# Mutating a minibinder against a poly [ADP-ribose] polymerase

The target is poly [ADP-ribose] polymerase from Nitidulidae, possibly a single domain of it.

Target sequence: MNDLSSGIESLQLSSRSVEETKIIRKNHAFLRDVLLFAPEFGSWKNQTFDKPFHLVLGKFPSVNERFDGTMRLRNYTVQNVVRVENPFLLAQYYLKKIQIEKRNATVGEKKYFHGTKGHNVVPICLNNFNWRKVVTGKFGHGISFSPRSDYSRHSCSFMFNLEKSEIKKYLFAYDNEISDYYYAMFYVKVLQGNEHYGSHHTFVPNPGYDTTTNGKGTVYVKYEDAEFYPEYIVLMT

Starting binder sequence: GLTEEQKLSEKIADQAEELMKELGEDDDEDAKALKKAYDAFKKTGYDTKENISKKEDLFLQIAQAMIRIQQKQQ

The predicted pose of the binder on its target:
Amino acid sequence: MNDLSSGIESLQLSSRSVEETKIIRKNHAFLRDVLLFAPEFGSWKNQTFDKPFHLVLGKFPSVNERFDGTMRLRNYTVQNVVRVENPFLLAQYYLKKIQIEKRNATVGEKKYFHGTKGHNVVPICLNNFNWRKVVTGKFGHGISFSPRSDYSRHSCSFMFNLEKSEIKKYLFAYDNEISDYYYAMFYVKVLQGNEHYGSHHTFVPNPGYDTTTNGKGTVYVKYEDAEFYPEYIVLMT
Amino acid sequence: GLTEEQKLSEKIADQAEELMKELGEDDDEDAKALKKAYDAFKKTGYDTKENISKKEDLFLQIAQAMIRIQQKQQ
Repeated sequence: MNDLSSGIESLQLSSRSVEETKIIRKNHAFLRDVLLFAPEFGSWKNQTFDKPFHLVLGKFPSVNERFDGTMRLRNYTVQNVVRVENPFLLAQYYLKKIQIEKRNATVGEKKYFHGTKGHNVVPICLNNFNWRKVVTGKFGHGISFSPRSDYSRHSCSFMFNLEKSEIKKYLFAYDNEISDYYYAMFYVKVLQGNEHYGSHHTFVPNPGYDTTTNGKGTVYVKYEDAEFYPEYIVLMT
Repeated sequence: GLTEEQKLSEKIADQAEELMKELGEDDDEDAKALKKAYDAFKKTGYDTKENISKKEDLFLQIAQAMIRIQQKQQ
């Protein structure tokens, strides 16, 4: 249950030189302590903290299965799934989850799709979604998500080439050829919390609520930092 | 004695103090939030259920501010 002692022992073994960059060393130690609350971190075998985030190509069948199971048009195929390994965003997500758990009985952790343009992929991986940049929204002025890949496909545009994009410099231990053009769609962990119906007049949820919805189970809108984590990128054609 | 979670909170508060020394007086909003939460954390004891809950809230504020500062330092 408590992995803290294991994490502490690891940090003690890795503390080699105090004369190295002290701020960076302390930042890594603290970040590892917070990430003891994040089960996903245990599976990040190649995390070295040398970049703001890493992109790891892998076989993530549950992501593929969820994509295929909700793509009604069947004219898009998952070619690759990439895991986003950003320890700062993951730590912020779990600190927010703990905070919500203290004030609410139910967190309602969900996984949803978010379609976006190719040029937004790196900024989202680096800094997360930014709800403050949303100008309009039929069900509220926040970041929209959907449990359905076909619904989120409507927001995807402009295929991108992996080899030509800034995404390539974040691929960790990349040994496969990814030379084609793809649409990109995020598969996102979301702290749903309490929900109510939203409209284009909604700029913030009612007191006691965290999420707005279209009432049809296809749109969920979030308004607070760190209540989502962009865990996977689905590359599709 | 302190619980294991309270020991972790005190360890992280010590790290927060070190970070604040390195930042000095900083107009950054996250640095201000860190100092405010840290000062309140040190003033709050473990002597009542209310104070324990308050200290947990302050710990979360400390940790959140530290992570935002560290992310900006990358």

All structures and binding changes here come from computer predictions of the interface, not from measurements.

1. What happens when the binder's Gln70 is mutated to Asn? Predicted affinity decreases sharply. Gln70 hydrogen bonds to the target's Asn27 and rests against Asn27 and Phe30, whereas Asn70 touches only Phe88. The binder's Gln64 also loses its hydrogen bond to the target's Gln99, and these losses probably explain the drop. The starting design remains the reference, on which the next mutations are made.

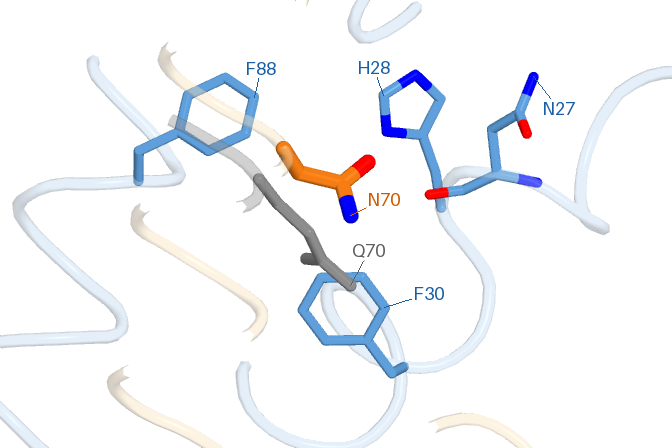
Gln70 to Asn, with the old side chain in gray, the new one in orange, and the target's Asn27, His28, Phe30 and Phe88 in blue. These views use one predicted model apiece and draw its polar contacts as dashes; the text follows the consensus of the predictions, so the two can differ.

2. How does the binder fare with Gln70 to Asn and Gln74 to Leu? It is predicted to bind much worse than the reference. Gln74 touches only the target's Phe88, while Leu74 also reaches the stretch from Phe49 to Pro52. However, Asn70 again lacks the hydrogen bond to the target's Asn27, and the binder shifts, breaking the bonds from its Ser53 and Asp57 to the target's Lys102. Neither mutation is kept.

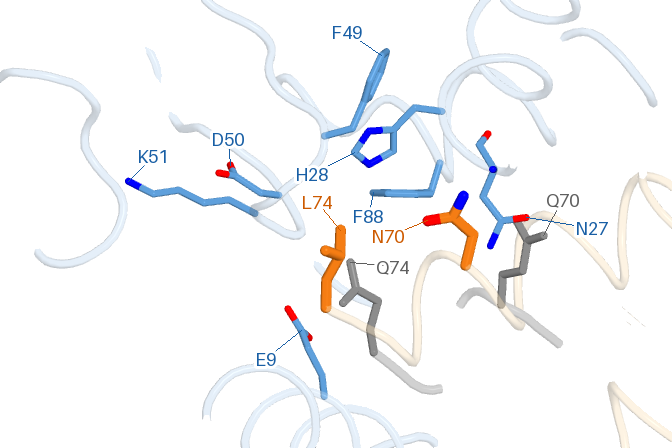
Gln74 to Leu and Gln70 to Asn, with the target's Asn27, Phe49, Lys51 and Phe88.

3. What do Glu22 to Ala and Gln64 to Arg do together? The modelled interaction gets far weaker. Ala22 still touches the target's Ile23 but cannot keep the salt bridge to Lys26. Arg64 gives up glutamine's contacts with the target's Leu95 and Gln99 and puts a positive charge near Lys96, which probably repels it. The binder's Ser53 and Asp57 also let go of the target's Lys102. Either mutation could be responsible, and both are dropped.

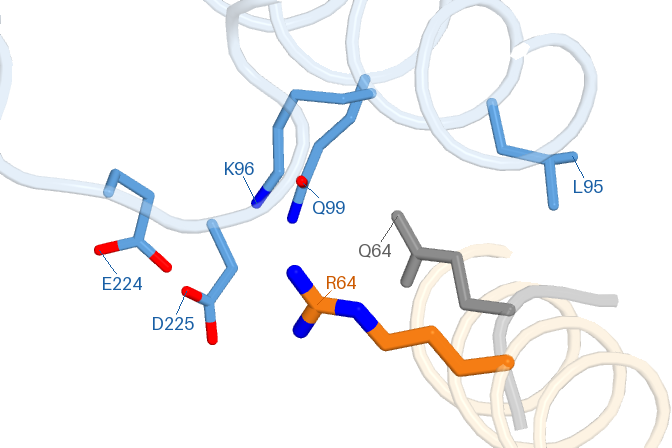
Gln64 to Arg, with the target's Leu95, Lys96 and Gln99.

4. What follows from Leu8 to Glu with Ile67 to Arg? The pair is computed to be highly unfavorable, and no reliable binding position emerges. In the reference, Leu8 lies against the target's Asp33 and Phe37, and Ile67 sits among Phe30, Phe88, Ala91 and Gln92. An acid beside Asp33 and a charge in that largely nonpolar pocket are both plausible causes. The reference stands.

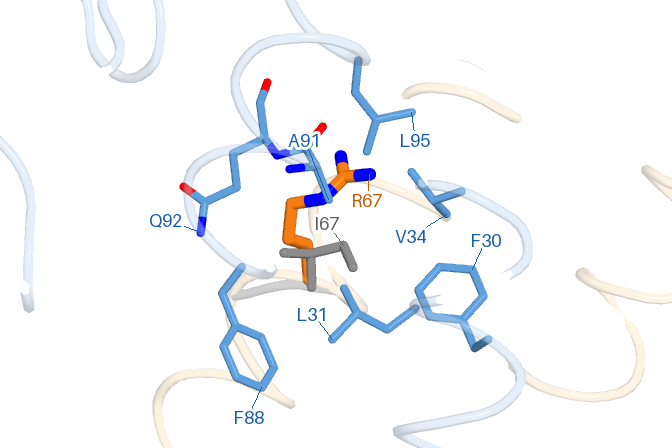
Ile67 to Arg, overlaid on the reference pose, with the target's Phe30, Phe88, Ala91 and Gln92.

5. And if Ser53 goes to Ala and Ala63 to Lys? The modelled interface deteriorates severely, leaving the binder's placement uncertain. Alanine lacks the hydroxyl that Ser53 offers the target's Lys102. Ala63 sits against the target's Leu95, where a long, charged lysine may not fit. The two effects cannot be separated, and the pair is discarded.

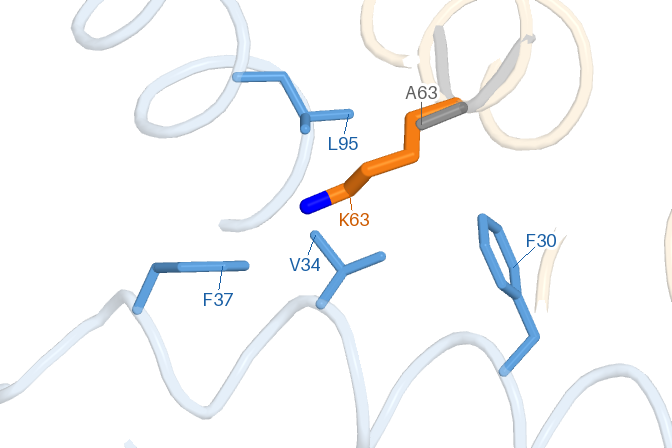
Ala63 to Lys, overlaid on the reference pose, with the target's Phe30, Val34, Phe37 and Leu95.

6. How does Ile67 to Arg behave alongside Gln73 to Arg? Predicted affinity decreases steeply, again without a dependable model of the complex. The reference's Gln73 hydrogen bonds to the target's Asn27, so that bond is at risk. Arg67 is shared with step 4, which casts suspicion on burying a charge between the target's Phe30 and Phe88, though neither step tests it alone. The reference is unchanged.

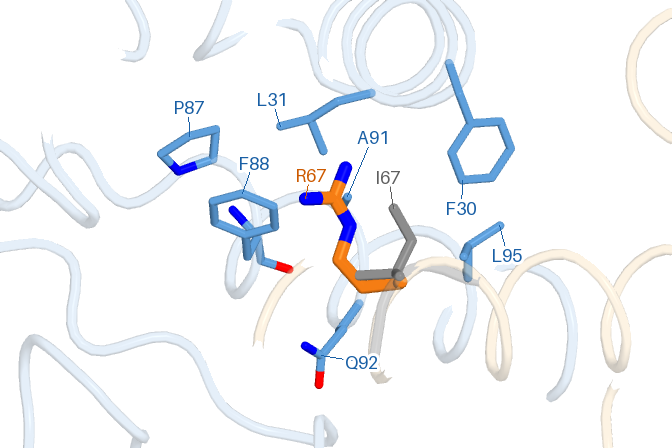
Ile67 to Arg, overlaid on the reference pose, with the target's Phe30, Leu31, Phe88 and Leu95.

7. What is the effect of Gln70 to Asn with Gln71 to Phe? This binder is predicted to bind worse and is set aside. Gln71 hydrogen bonds to the target's Gln92 and the backbone of Leu126. Phe71 can make neither bond, but stays against Phe88 and reaches Asn127. Asn70 leaves the target's Phe30 yet keeps the bond to Asn27. The decline is smaller than with Asn70 alone, so the ring may compensate in part.

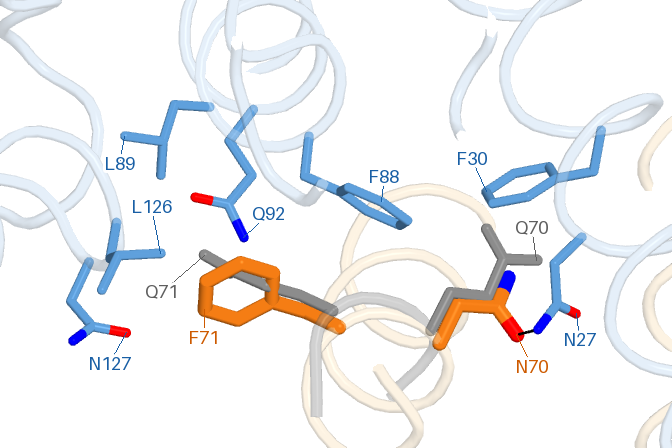
Gln71 to Phe and Gln70 to Asn, with the target's Asn27, Phe88, Gln92, Leu126 and Asn127.

8. Where do Lys11 to Phe and Arg68 to Gln lead? The modelled interaction gets much weaker, and the binder has no clear position on the target. Lys11 forms a salt bridge with the target's Asp33, which phenylalanine cannot replace, while Arg68 only grazes the target's Gln92. The salt bridge seems the likelier loss, but both mutations remove a positive charge. Neither carries forward.

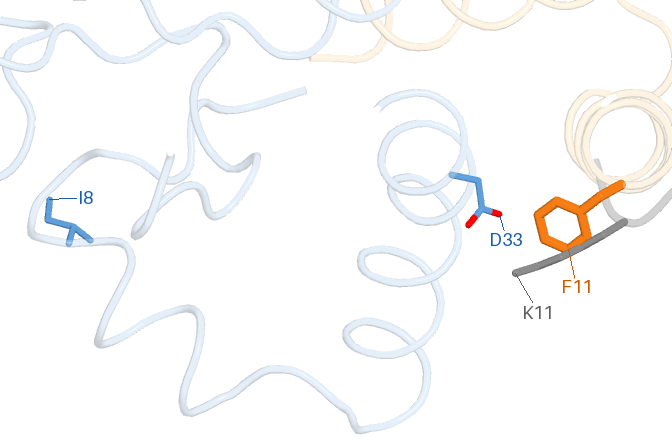
Lys11 to Phe, with the target's Ile8 and Asp33.

9. What comes of pairing Ser53 to Ala with Gln71 to Glu? The combination is computed to be very unfavorable, with no trustworthy bound structure. As in step 5, the serine hydroxyl that meets the target's Lys102 is gone. Glutamate resembles glutamine in shape but cannot donate a hydrogen bond, which may matter beside the target's Gln92 and Leu126 backbone. The reference stays.

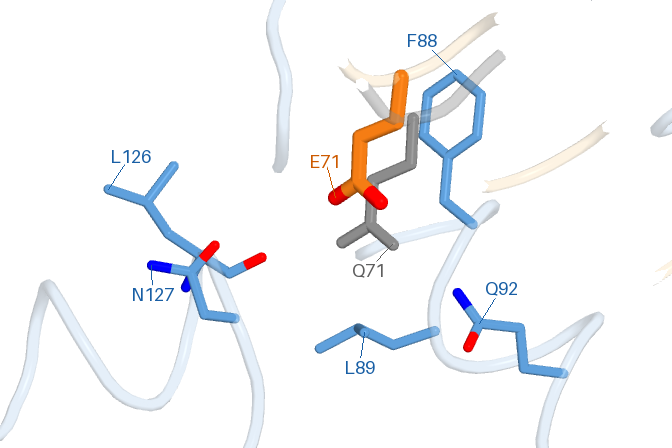
Gln71 to Glu, with the target's Phe88, Gln92 and Leu126.

10. How does the interface respond to Ile12 to Phe and Gln15 to Lys? Predicted affinity is essentially unchanged. Both binder positions keep touching the target's Phe30, and both now reach Asp33, Phe12 by packing and Lys15 through a salt bridge. The contacts do not explain why these additions bring no gain, and the pair is not adopted.

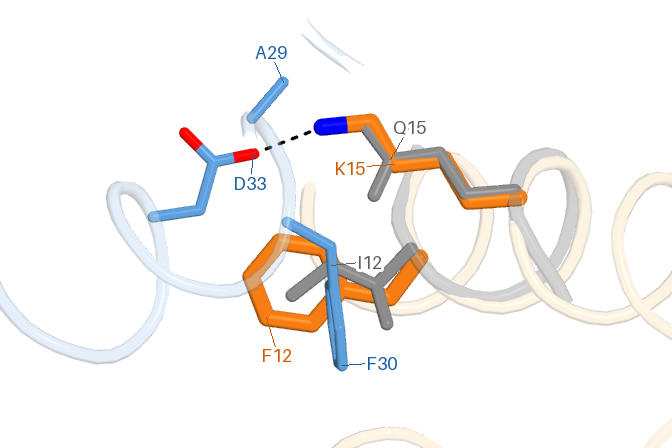
Gln15 to Lys and Ile12 to Phe, with the target's Ala29, Phe30 and Asp33.

11. What about Glu22 to Asp together with Met66 to Glu? The modelled interface deteriorates greatly. Glu22 reaches the target's Ile23 and Lys26, but the shorter Asp22 makes no lasting contact. Glu66 still lies against the target's Phe30, placing a charge where methionine offered a nonpolar surface. Either change could be costly, and both are left behind.

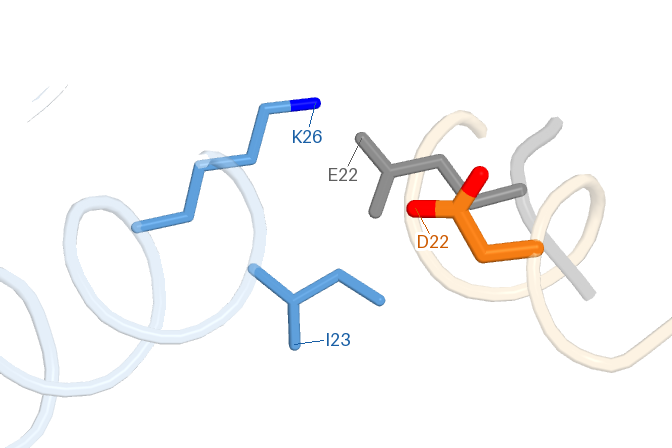
Glu22 to Asp, with the target's Ile23 and Lys26.

12. What results from Ile67 to Gln and Gln70 to Phe? The binder is predicted to bind far worse, and its placement becomes unreliable. Gln67 brings a polar amide to the pocket by the target's Phe30 and Phe88, while Phe70 is bulky and has no side-chain group to hydrogen bond with the target's Asn27. Both may contribute, and the reference holds.

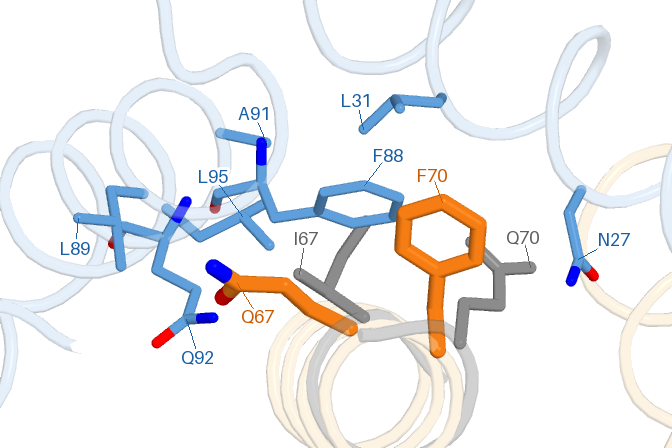
Ile67 to Gln and Gln70 to Phe, overlaid on the reference pose, with the target's Asn27, Leu31, Phe88 and Ala91.

13. What does Gln70 to Asn do when joined by Gln74 to Trp? The modelled interaction is about as strong as the reference's. Asn70 loses the bond to the target's Asn27 and only brushes Phe30 and Phe88, while Trp74 extends from Phe88 across Phe49 to Pro52. Compared with step 1, tryptophan appears to offset the cost of Asn70. Leucine reaches the same residues in step 2 without doing so, suggesting that the broad ring matters. With no net gain, neither mutation is kept.

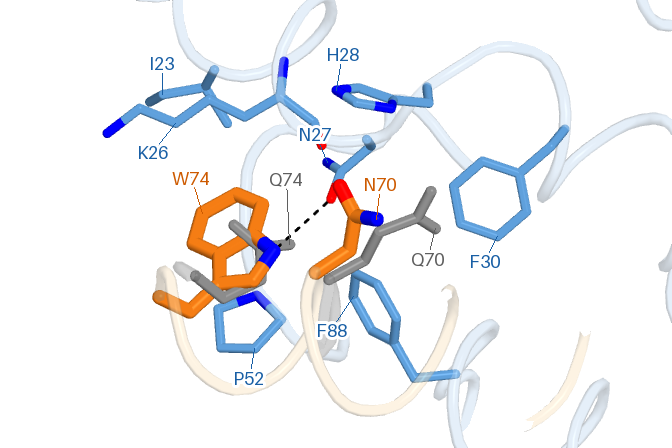
Gln74 to Trp and Gln70 to Asn, with the target's Asn27, Phe30, Pro52 and Phe88.

14. What changes with Gln64 to Tyr? Predicted affinity increases. Gln64 touches the target's Leu95 and hydrogen bonds to Gln99. Tyr64 gives up that bond but spreads over Gln92, Leu95, Lys96 and Ala226, and the binder shifts so that its Arg68 rests on the target's Gln92. Unlike arginine in step 3, the neutral ring can probably lie along Lys96 without repulsion. This design becomes the reference.

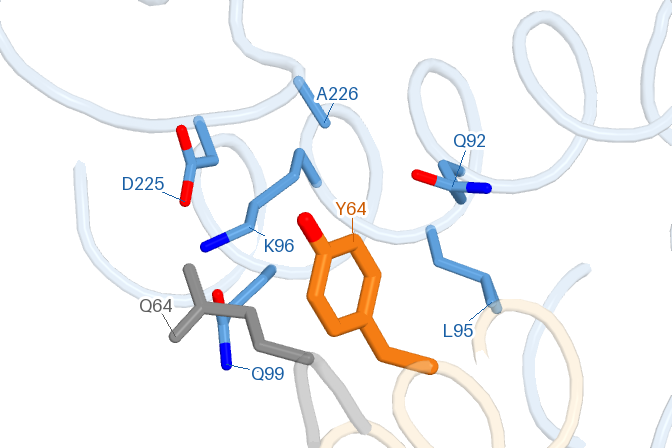
Gln64 to Tyr, with the target's Gln92, Leu95, Lys96, Gln99 and Ala226.

15. How do Ala33 to Lys and Ile67 to Val affect the new reference? Together they are computed to be favorable. Binder position 33 has no persistent target contact before or after. Ile67, in this reference, touches the target's Phe30, Leu31 and Phe88, whereas Val67 meets Phe30, Phe88, Ala91 and Gln92. The binder shifts again, restoring contacts from its Lys11 to the target's Asp33 and its Gln70 to Phe30. A smaller nonpolar side chain may seat better, though Lys33 could act indirectly. Both mutations join the reference.

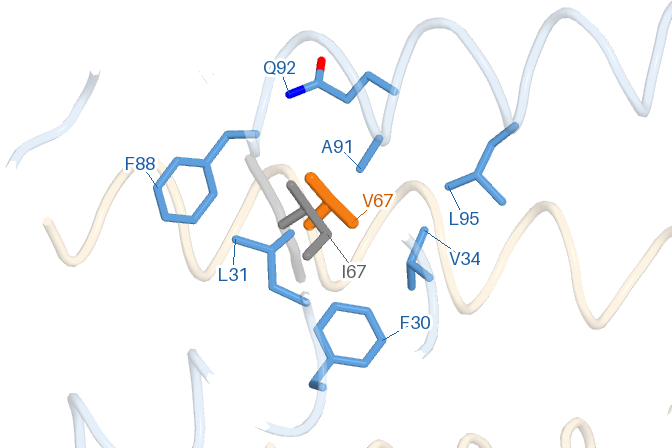
Ile67 to Val, with the target's Phe30, Leu31, Phe88, Ala91 and Gln92.

16. What happens with Leu19 to Lys and Gln70 to Ser? The modelled interface improves. Leu19 has no lasting target contact, but Lys19 hydrogen bonds to the target's Asn27. Ser70 keeps glutamine's bond to Asn27 and trades Phe30 for Phe88, so shortness alone seems not to explain step 1. The binder's Gln73 and Gln74 gain hydrogen bonds to the target's Asn27 and His28, respectively, while its Glu22 touches Ile23 but loses the Lys26 salt bridge. The richer network around Asn27 may explain the gain, and both mutations are kept.

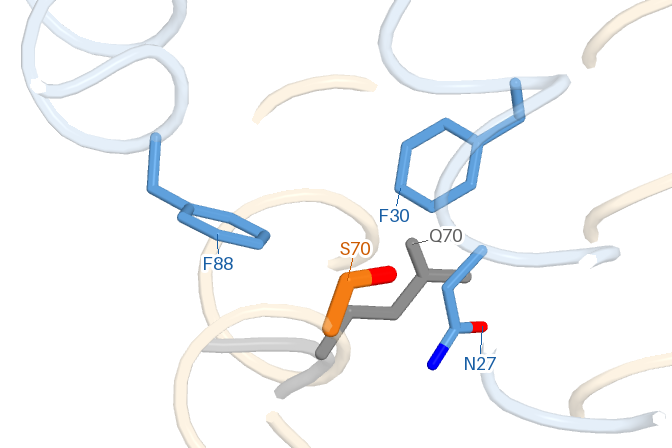
Gln70 to Ser, with the target's Asn27, Phe30 and Phe88.

The best design carries Lys19, Lys33, Tyr64, Val67 and Ser70. It is predicted to bind far better than the starting binder, with a confidently modelled interface.

Final binder sequence: GLTEEQKLSEKIADQAEEKMKELGEDDDEDAKKLKKAYDAFKKTGYDTKENISKKEDLFLQIAYAMVRISQKQQ

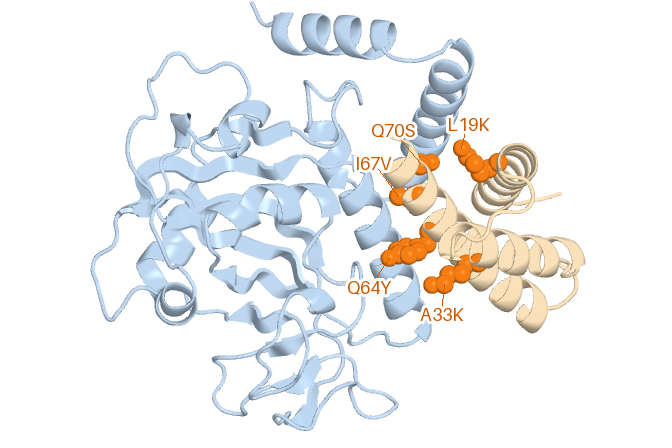
The whole final complex, with the target in pale blue, the binder in pale orange and the side chains that differ from the start as orange spheres.

For this target, the predictions favor a nonpolar center with polar bonds around it. The binder's Leu60, Ala63, Met66 and a compact Val67 cover the surface formed by the target's Phe30, Phe88, Leu95 and Ile98. Tyrosine at binder position 64, lying over the target's Leu95 and Lys96, is the only gain shown by a lone mutation.

Around that center, they favor hydrogen bonds from binder positions 19, 70 and 73 to the target's Asn27, and from Gln71 to the target's Gln92 and Leu126. The binder's Ser53, Glu56 and Asp57 hold the target's Lys102, and its Lys11 pairs with the target's Asp33.

They disfavor Asn70 on its own. On weaker evidence from paired mutations, they also disfavor charge at binder positions 63 and 66, charged or polar side chains at 67, a positive charge facing the target's Lys96, and removing the binder's Ser53 hydroxyl or Lys11 charge.